Target, a DUF1492 domain-containing protein: MTPEQVKEKLEGVKWISKEIKGLYLELEALEGGIIKKPTLSHSRVQASRENKTENNLISVLKLKEDTLQRIERLTEERMEISRLIDKLVNPLERSVLRLFYLNNLDAWQVAEEIDKSKTTVYRVKQEAIEHLSKVEGAN

Starting binder, a nanobody (VHH): QVQLVESGGGLVQVGGSLRLSCVVSGSVSGFGRMGWYRQAPGKRREMVADISIFDKTYYAGSVKGRFTISRDNAKKTSYLQMNNVKPEDTGVYYCRLPSGGDYWGQGTQVTVSS

A model of the two together, with the target as the first chain:
């Protein structure tokens, strides 16, 4: 891969962790809805509400399954990027790429985490991308 | 400013084919993951197809085998090929770029007529 192709892959998954967190929150909301039952009131109304409750439960379970599949796909993609980063020998380079692309920290936040200047963060990031472009199996 | 523009929507007969395009413009430093979603009147917006940065594709069960997602990174464009369309495919189709700000297009109408 060229350095530009490496950068495009890294930028493409920059927000994966945030999306996964949002999907887990959605999953928690769906599970809360599953355990609640509507209030019963009238025998004829009760039969209608029981049918709605069963249909709602089926719909919620299907949405839960879809949400879990999305989480699984995003987790696998994040793991593939994580394995790509781990091919770097330099631990500072690995840390900068993880913080910036997988954890969505900006350059100031990354600099704070590694106790370096923002200029150093940008330099290390560029060097890491160039080194990663030369690693075999980097896709 | 990132902008997504869908095109290729319109009227198509049952069993026919249609190709949607989504062009990404602006300062995009990571064109990789793309998605197509649709919304029928009175329904929630639902995922139709996703393509990963490693070219893995995923489809809703209702469109699997009929629709194909692809992308051209050089043109910063995603495509949705819709084959053997059905009346239930009618709706507004949106492309999604889940990078940074989670960008969405304005949508393109697809109407399947018998």
């Amino acid at each position: 891969m060229t350095p530009e192709q490496v950068k495009e892959k890294l930028e493409g998954v920059k927000w994966i962790s945030k999306e996964i967190k949002g999907l887990y929150l959605e999953l928690e909301a769906l599970e809360g809805g599953i355990i609640k039952k509507p209030t019963l009131s009238h025998s004829r109304v009760q039969a209608s509400r029981e049918n709605k409750t069963e249909n709602n439960l089926i719909s919620v379970l299907k949405l839960k399954e879809d949400t879990l599949q999305r989480i699984e796909r995003l987790t696998e993609e994040r793991m593939e990027i994580s394995r790509l980063i781990d091919k770097l020998v330099n631990p500072l380079e690995r840390s900068v790429l993880r913080l910036f692309y997988l954890n969505n920290l900006d350059a100031w936040q990354v600099a704070e985490e590694i106790d370096k200047s923002k200029t150093t963060v940008y330099r290390v990031k560029q060097e890491a991308i160039e080194h990663l472009s030369k690693v075999e199996g980097a896709n | 400013q990132v902008q997504l523009v869908e095109s290729g929507g319109g009227l198509v007969q049952v069993g026919g084919s249609l190709r949607l395009s989504c062009v990404v413009s602006g300062s995009v430093s990571g064109f990789g993951r793309m998605g197509w979603y649709r919304q029928a009147p009175g329904k929630r917006r639902e995922m139709v197809a996703d393509i990963s940065i490693f070219d893995k594709t995923y489809y809703a069960g209702s469109v699997k085998g009929r629709f194909t997602i692809s992308r051209d990174n050089a043109k910063k464009t995603s495509y949705l090929q819709m084959n053997n369309v059905k009346p239930e495919d009618t709706g507004v189709y949106y492309c999604r770029l889940p990078s940074g700000g989670d960008y969405w297009g304005q949508g393109t109408q697809v109407t399947v007529s018998s």

The site lay on two helical stretches of the target, Glu8 to Glu19 and Arg70 to Ile81. It was rich in glutamates, interspersed with basic residues and the hydrophobic Val13, Trp15, Ile16, Leu74 and Ile81. Residues were numbered sequentially along each chain, not by an antibody scheme. All structures were predicted, and every outcome was computed from them rather than measured.

In the starting model, binder Arg33, Lys56, Lys76 and Arg96 formed salt bridges with target glutamates, and binder Ser29 hydrogen-bonded to target Glu11. In CDR2, Ile53 and Phe54 supplied hydrophobic contact, while Asp50 and Tyr58 met target Arg73.

R33I, in CDR1, scored below the starting design. The arginine had formed salt bridges with target Glu19 and Glu77, linking both stretches of the site. Isoleucine is short and uncharged, so losing those bridges was a likely cause, although the variant could not be placed reliably on the target.

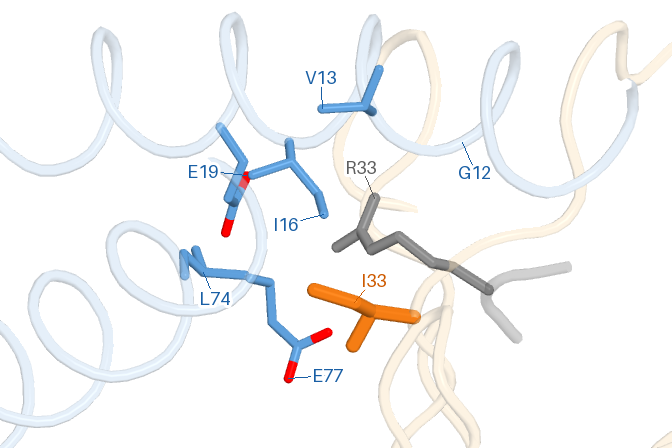
R33I with target Val13, Glu19 and Glu77; close-ups show the old side chain in gray, the new one in orange and target residues in blue. Here and below, any dashes link polar atoms that lie close in one sampled model; a bond that most other predictions lack is treated as absent in the text.

G100F, in CDR3, also ranked worse than the start. The glycine had only grazed target Trp15. An aromatic ring might in principle stack against a tryptophan, but the model gave no dependable arrangement for this complex, leaving the cause unresolved.

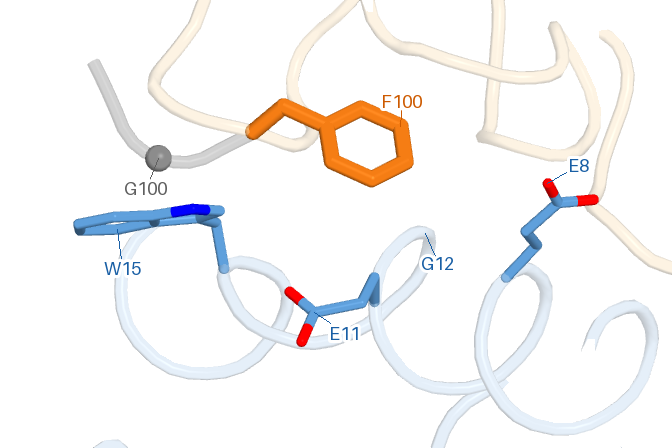
G100F with target Glu11, Gly12 and Trp15.

With Y58D, in CDR2, predicted affinity decreased. The tyrosine had rested against target Arg73. Aspartate offered a complementary charge but removed the broad ring, which may have mattered more. Its contacts were too uncertain to read, and the starting design remained the running best.

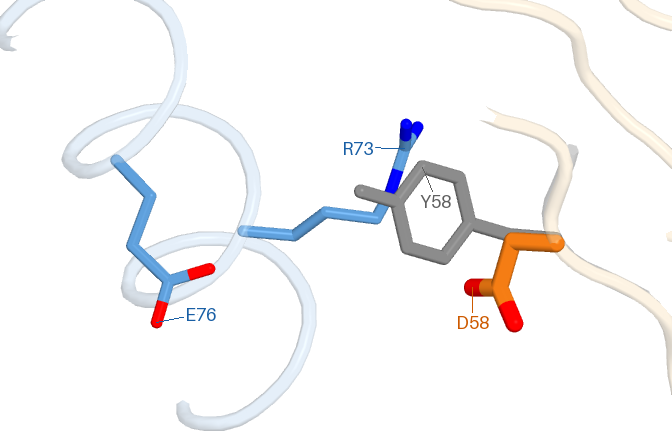
Y58D with target Arg73 and Glu76.

S52N in CDR2 and S99L in CDR3, made together, far outperformed the start in silico and were carried forward. Binder Ser52 had scarcely reached target Glu77, whereas the longer asparagine settled against it. Binder Leu99 brushed target Gly12 as well as Glu11 and Trp15, which the serine had also skimmed. Elsewhere, binder Gly30 gained a backbone hydrogen bond to target Glu8, while binder Ser29 and Ile53 lost their packing against target Glu11 and Gly12, respectively. A closer fit was plausible, but this variant could not divide the credit between the changes.

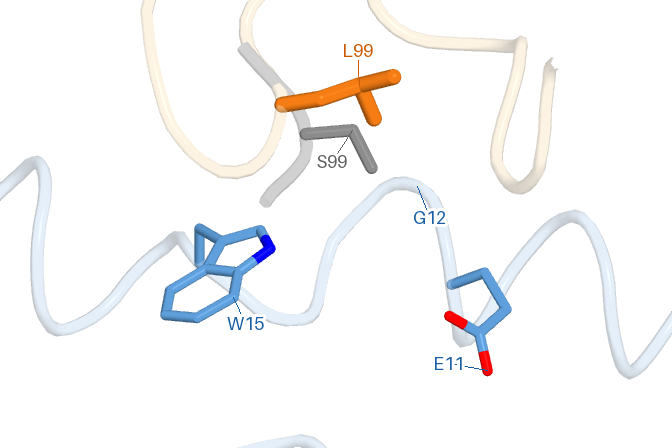
S99L with target Glu11, Gly12 and Trp15.

Y58F increased predicted affinity further and became part of the running best. Phenylalanine kept the ring against target Arg73, and the salt bridge from binder Asp50 to that arginine, seen in the starting model, reappeared. Together with Y58D, this suggested that the useful feature at position 58 was the aromatic face, a good partner for arginine, and that the hydroxyl was dispensable.

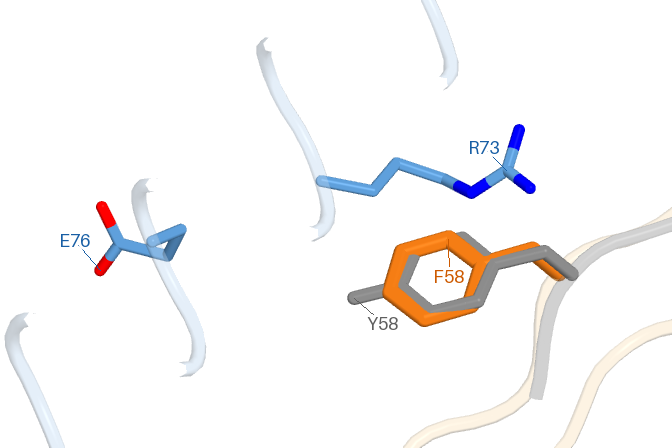
Y58F with target Arg73 and Glu76.

The pair S29K in CDR1 and K56R in CDR2 scored below the running best. Binder Lys29 lay against target Glu11, where the serine had made only glancing contact. Binder Arg56 formed a salt bridge with target Glu80, where the lysine by then had no steady partner. These apparent gains did not explain the decline, and neither change could be blamed alone.

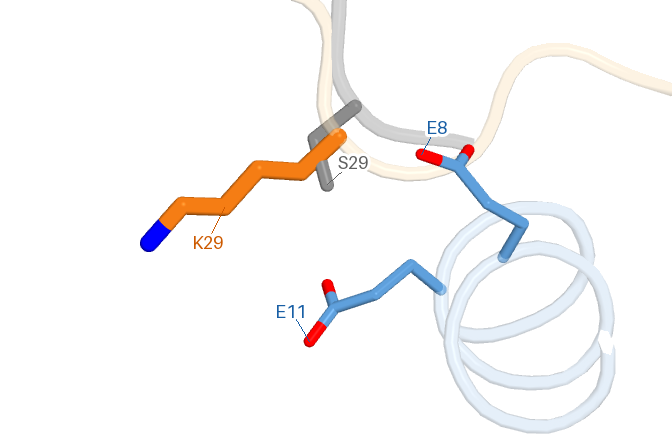
S29K with target Glu8 and Glu11.

L99S, a return to the starting residue, ranked worse. In the running best, the leucine sat against target Gly12, and serine replaced that contact with a hydrogen bond to the glycine's backbone. A glycine leaves a shallow hollow on a helix, which a nonpolar side chain probably covered better. This variant isolated a contribution from binder Leu99, which was kept.

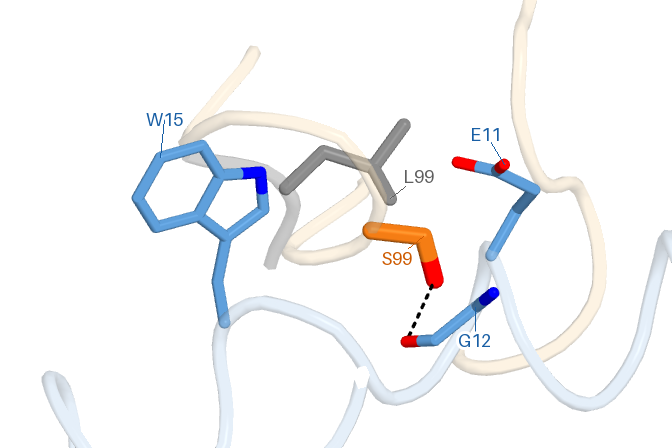
L99S with target Glu11, Gly12 and Trp15.

I53S, in CDR2, made the design less likely to bind, by the model. Isoleucine had nestled among target Lys9, Val13 and Glu77. Serine kept the backbone hydrogen bond to Glu77 and added hydrogen bonds to Lys9 and Glu77, but gave up the packing. The binder shifted, with its Ser29 now bonding to target Glu8, its Phe31 meeting target Gln5, and its Arg33 leaving target Val13. The polar contacts apparently did not make up for the lost hydrophobic bulk.

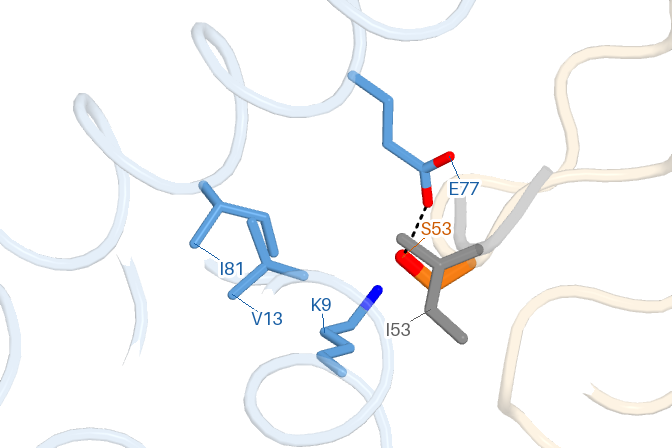
I53S with target Lys9, Val13, Glu77 and Ile81.

G32S, in CDR1, sharply decreased predicted affinity. The glycine had no consistent target contact, while serine hydrogen-bonded to the backbone of target Glu8. Binder Ile53 gained contact with target Ile81, but binder Phe31 lost its backbone hydrogen bond to Glu8. Glycine may have allowed a loop shape that even a small side chain disturbed.

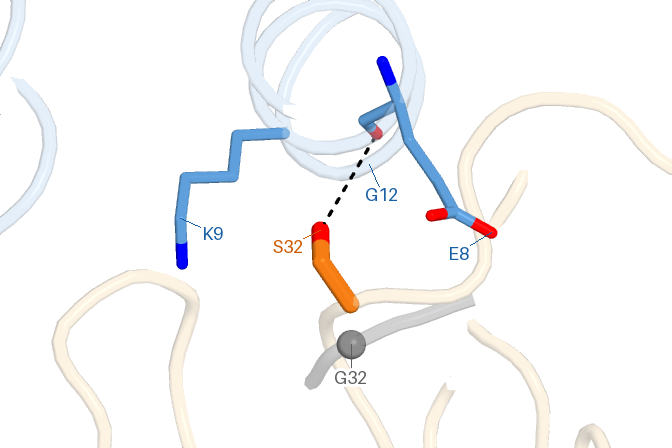
G32S with target Glu8, Lys9 and Gly12.

G30T in CDR1, combined with N52Q in CDR2, ranked far worse than the running best. Binder Thr30 leaned on target Glu11 in place of the glycine's backbone hydrogen bond to target Glu8, and binder Phe31 lost its bond to Glu8 too. Binder Gln52 stayed against target Glu77 and added a hydrogen bond to the backbone of target Arg73. Binder Phe54 exchanged target Glu77 for Lys9, and binder Arg71 came near that same positively charged lysine. Either a disturbed CDR1 backbone or the extra length at position 52 could have been responsible.

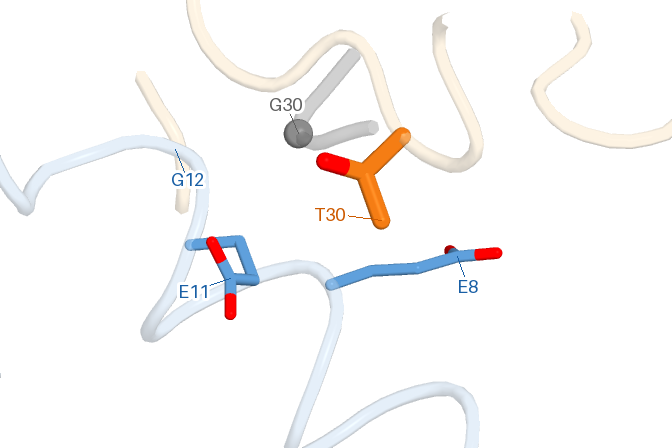
G30T with target Glu8, Glu11 and Gly12.

G100R outperformed the running best in silico and was carried forward. Where glycine had hardly reached target Trp15, arginine lay against it, despite the nearby like charge of target Lys18. Arginine can pair its flat, charged end with an aromatic ring. Since phenylalanine had ranked worse here, albeit in the starting design, flexibility or charge seemed to matter more than bulk alone.

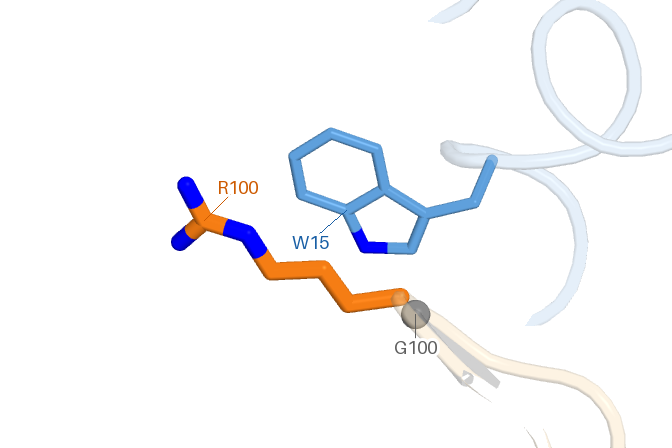
G100R with target Trp15.

N52L scored far below the new running best. Leucine contacted target Glu77 as asparagine had, but the surroundings changed. Binder Arg33 lost its salt bridge to Glu77 and its contact with target Val13, and binder Phe54 moved from Glu77 to target Lys9. New contacts from binder Ile53 to target Gly12 and from binder Lys56 to target Glu76 did not compensate. A small polar amide probably suited this crowded, charged spot better than a hydrocarbon of similar size.

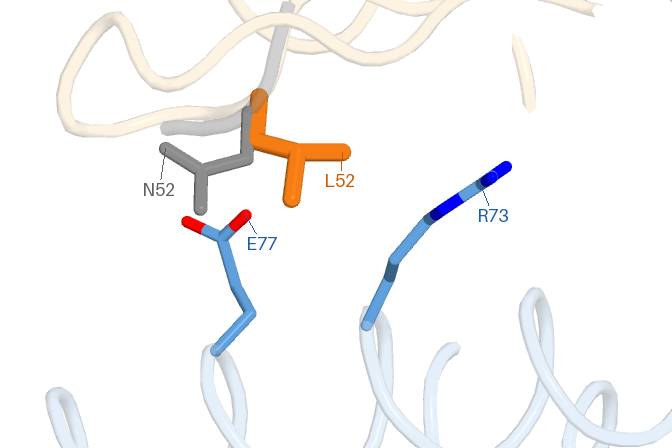
N52L with target Arg73 and Glu77.

With F54R, in CDR2, predicted affinity decreased steeply. The phenylalanine had spanned target Glu77, Glu80 and Ile81, whereas arginine engaged only Glu80, with a salt bridge. Binder Gly30 and Phe31 lost their backbone hydrogen bonds to target Glu8, which bonded to binder Ser29 instead. Binder Arg33 left target Val13, and binder Met47 met target Arg70. The charge pair appeared to be a poor trade for the ring's broad coverage.

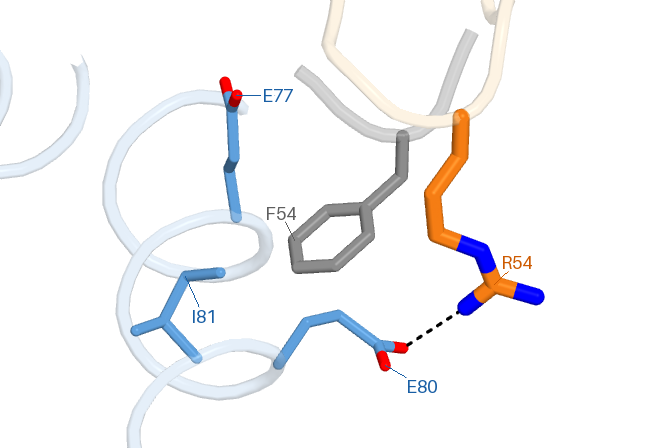
F54R with target Glu77, Glu80 and Ile81.

I53Q in CDR2 with P98M in CDR3 underperformed in silico by a wide margin. Binder Ile53 had fitted against target Lys9, Val13 and Glu77, while binder Pro98 had only skimmed target Gly12 and Glu19. No trustworthy placement emerged for the variant. A cost from making position 53 polar would agree with I53S, but removing the proline could also have loosened CDR3.

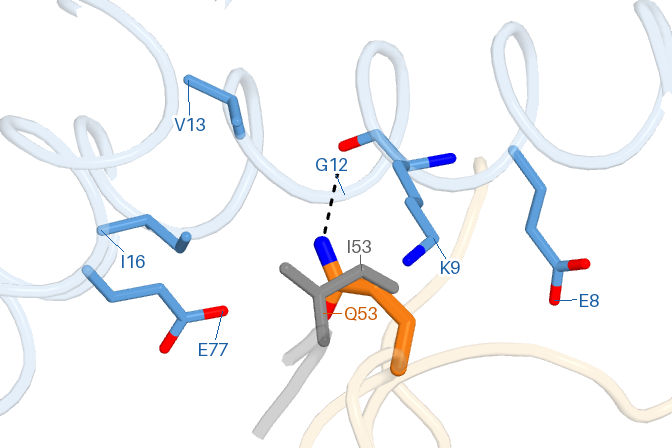
I53Q with target Lys9, Val13 and Glu77.

F54Y ranked worse than the running best and was not kept. Tyrosine preserved the contacts with target Glu80 and Ile81 but lost the one with Glu77. The added hydroxyl may have nudged the ring out of place, a milder disruption than arginine had caused.

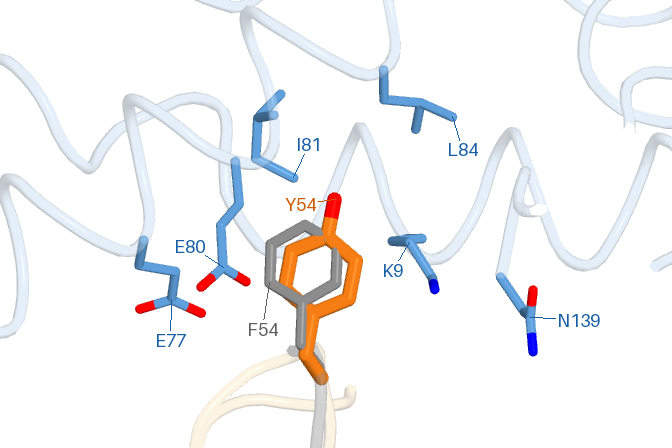
F54Y with target Glu77, Glu80 and Ile81.

The best design overall carried S52N, Y58F, S99L and G100R. It ranked far better than the start, and its interface was predicted with confidence.

Final sequence: QVQLVESGGGLVQVGGSLRLSCVVSGSVSGFGRMGWYRQAPGKRREMVADINIFDKTFYAGSVKGRFTISRDNAKKTSYLQMNNVKPEDTGVYYCRLPLRGDYWGQGTQVTVSS

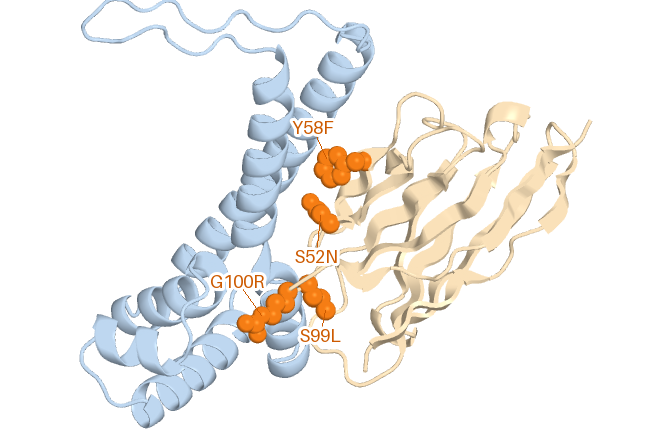
The whole final complex, with the target in pale blue, the binder in pale orange and the side chains that differ from the start as orange spheres.

The predictions favored a binder gathered around target Glu77 and the hydrophobic residues beside it. On the binder, this meant arginine at 33 to bridge target Glu19 and Glu77, a compact amide at 52, a branched hydrophobic side chain at 53 against target Val13, and a plain phenyl ring at 54 reaching target Ile81. Target Arg73 was best served by binder Phe58 alongside Asp50. In CDR3, the model preferred leucine at 99 near target Gly12 and arginine at 100 against target Trp15, while binder Arg96, never varied, retained its salt bridge to target Glu19. In CDR1, it favored glycine at 32, and possibly at 30, with the loop backbone bonded to target Glu8.

The changes to avoid, by these predictions, were polar replacements at binder positions 53, 54 and 99, hydrophobic ones at 33 and 52, and loss of the ring at 58. Even on this highly charged site, variants that gained a hydrogen bond or salt bridge ranked worse when they gave up close packing or the CDR1 backbone bonds in exchange.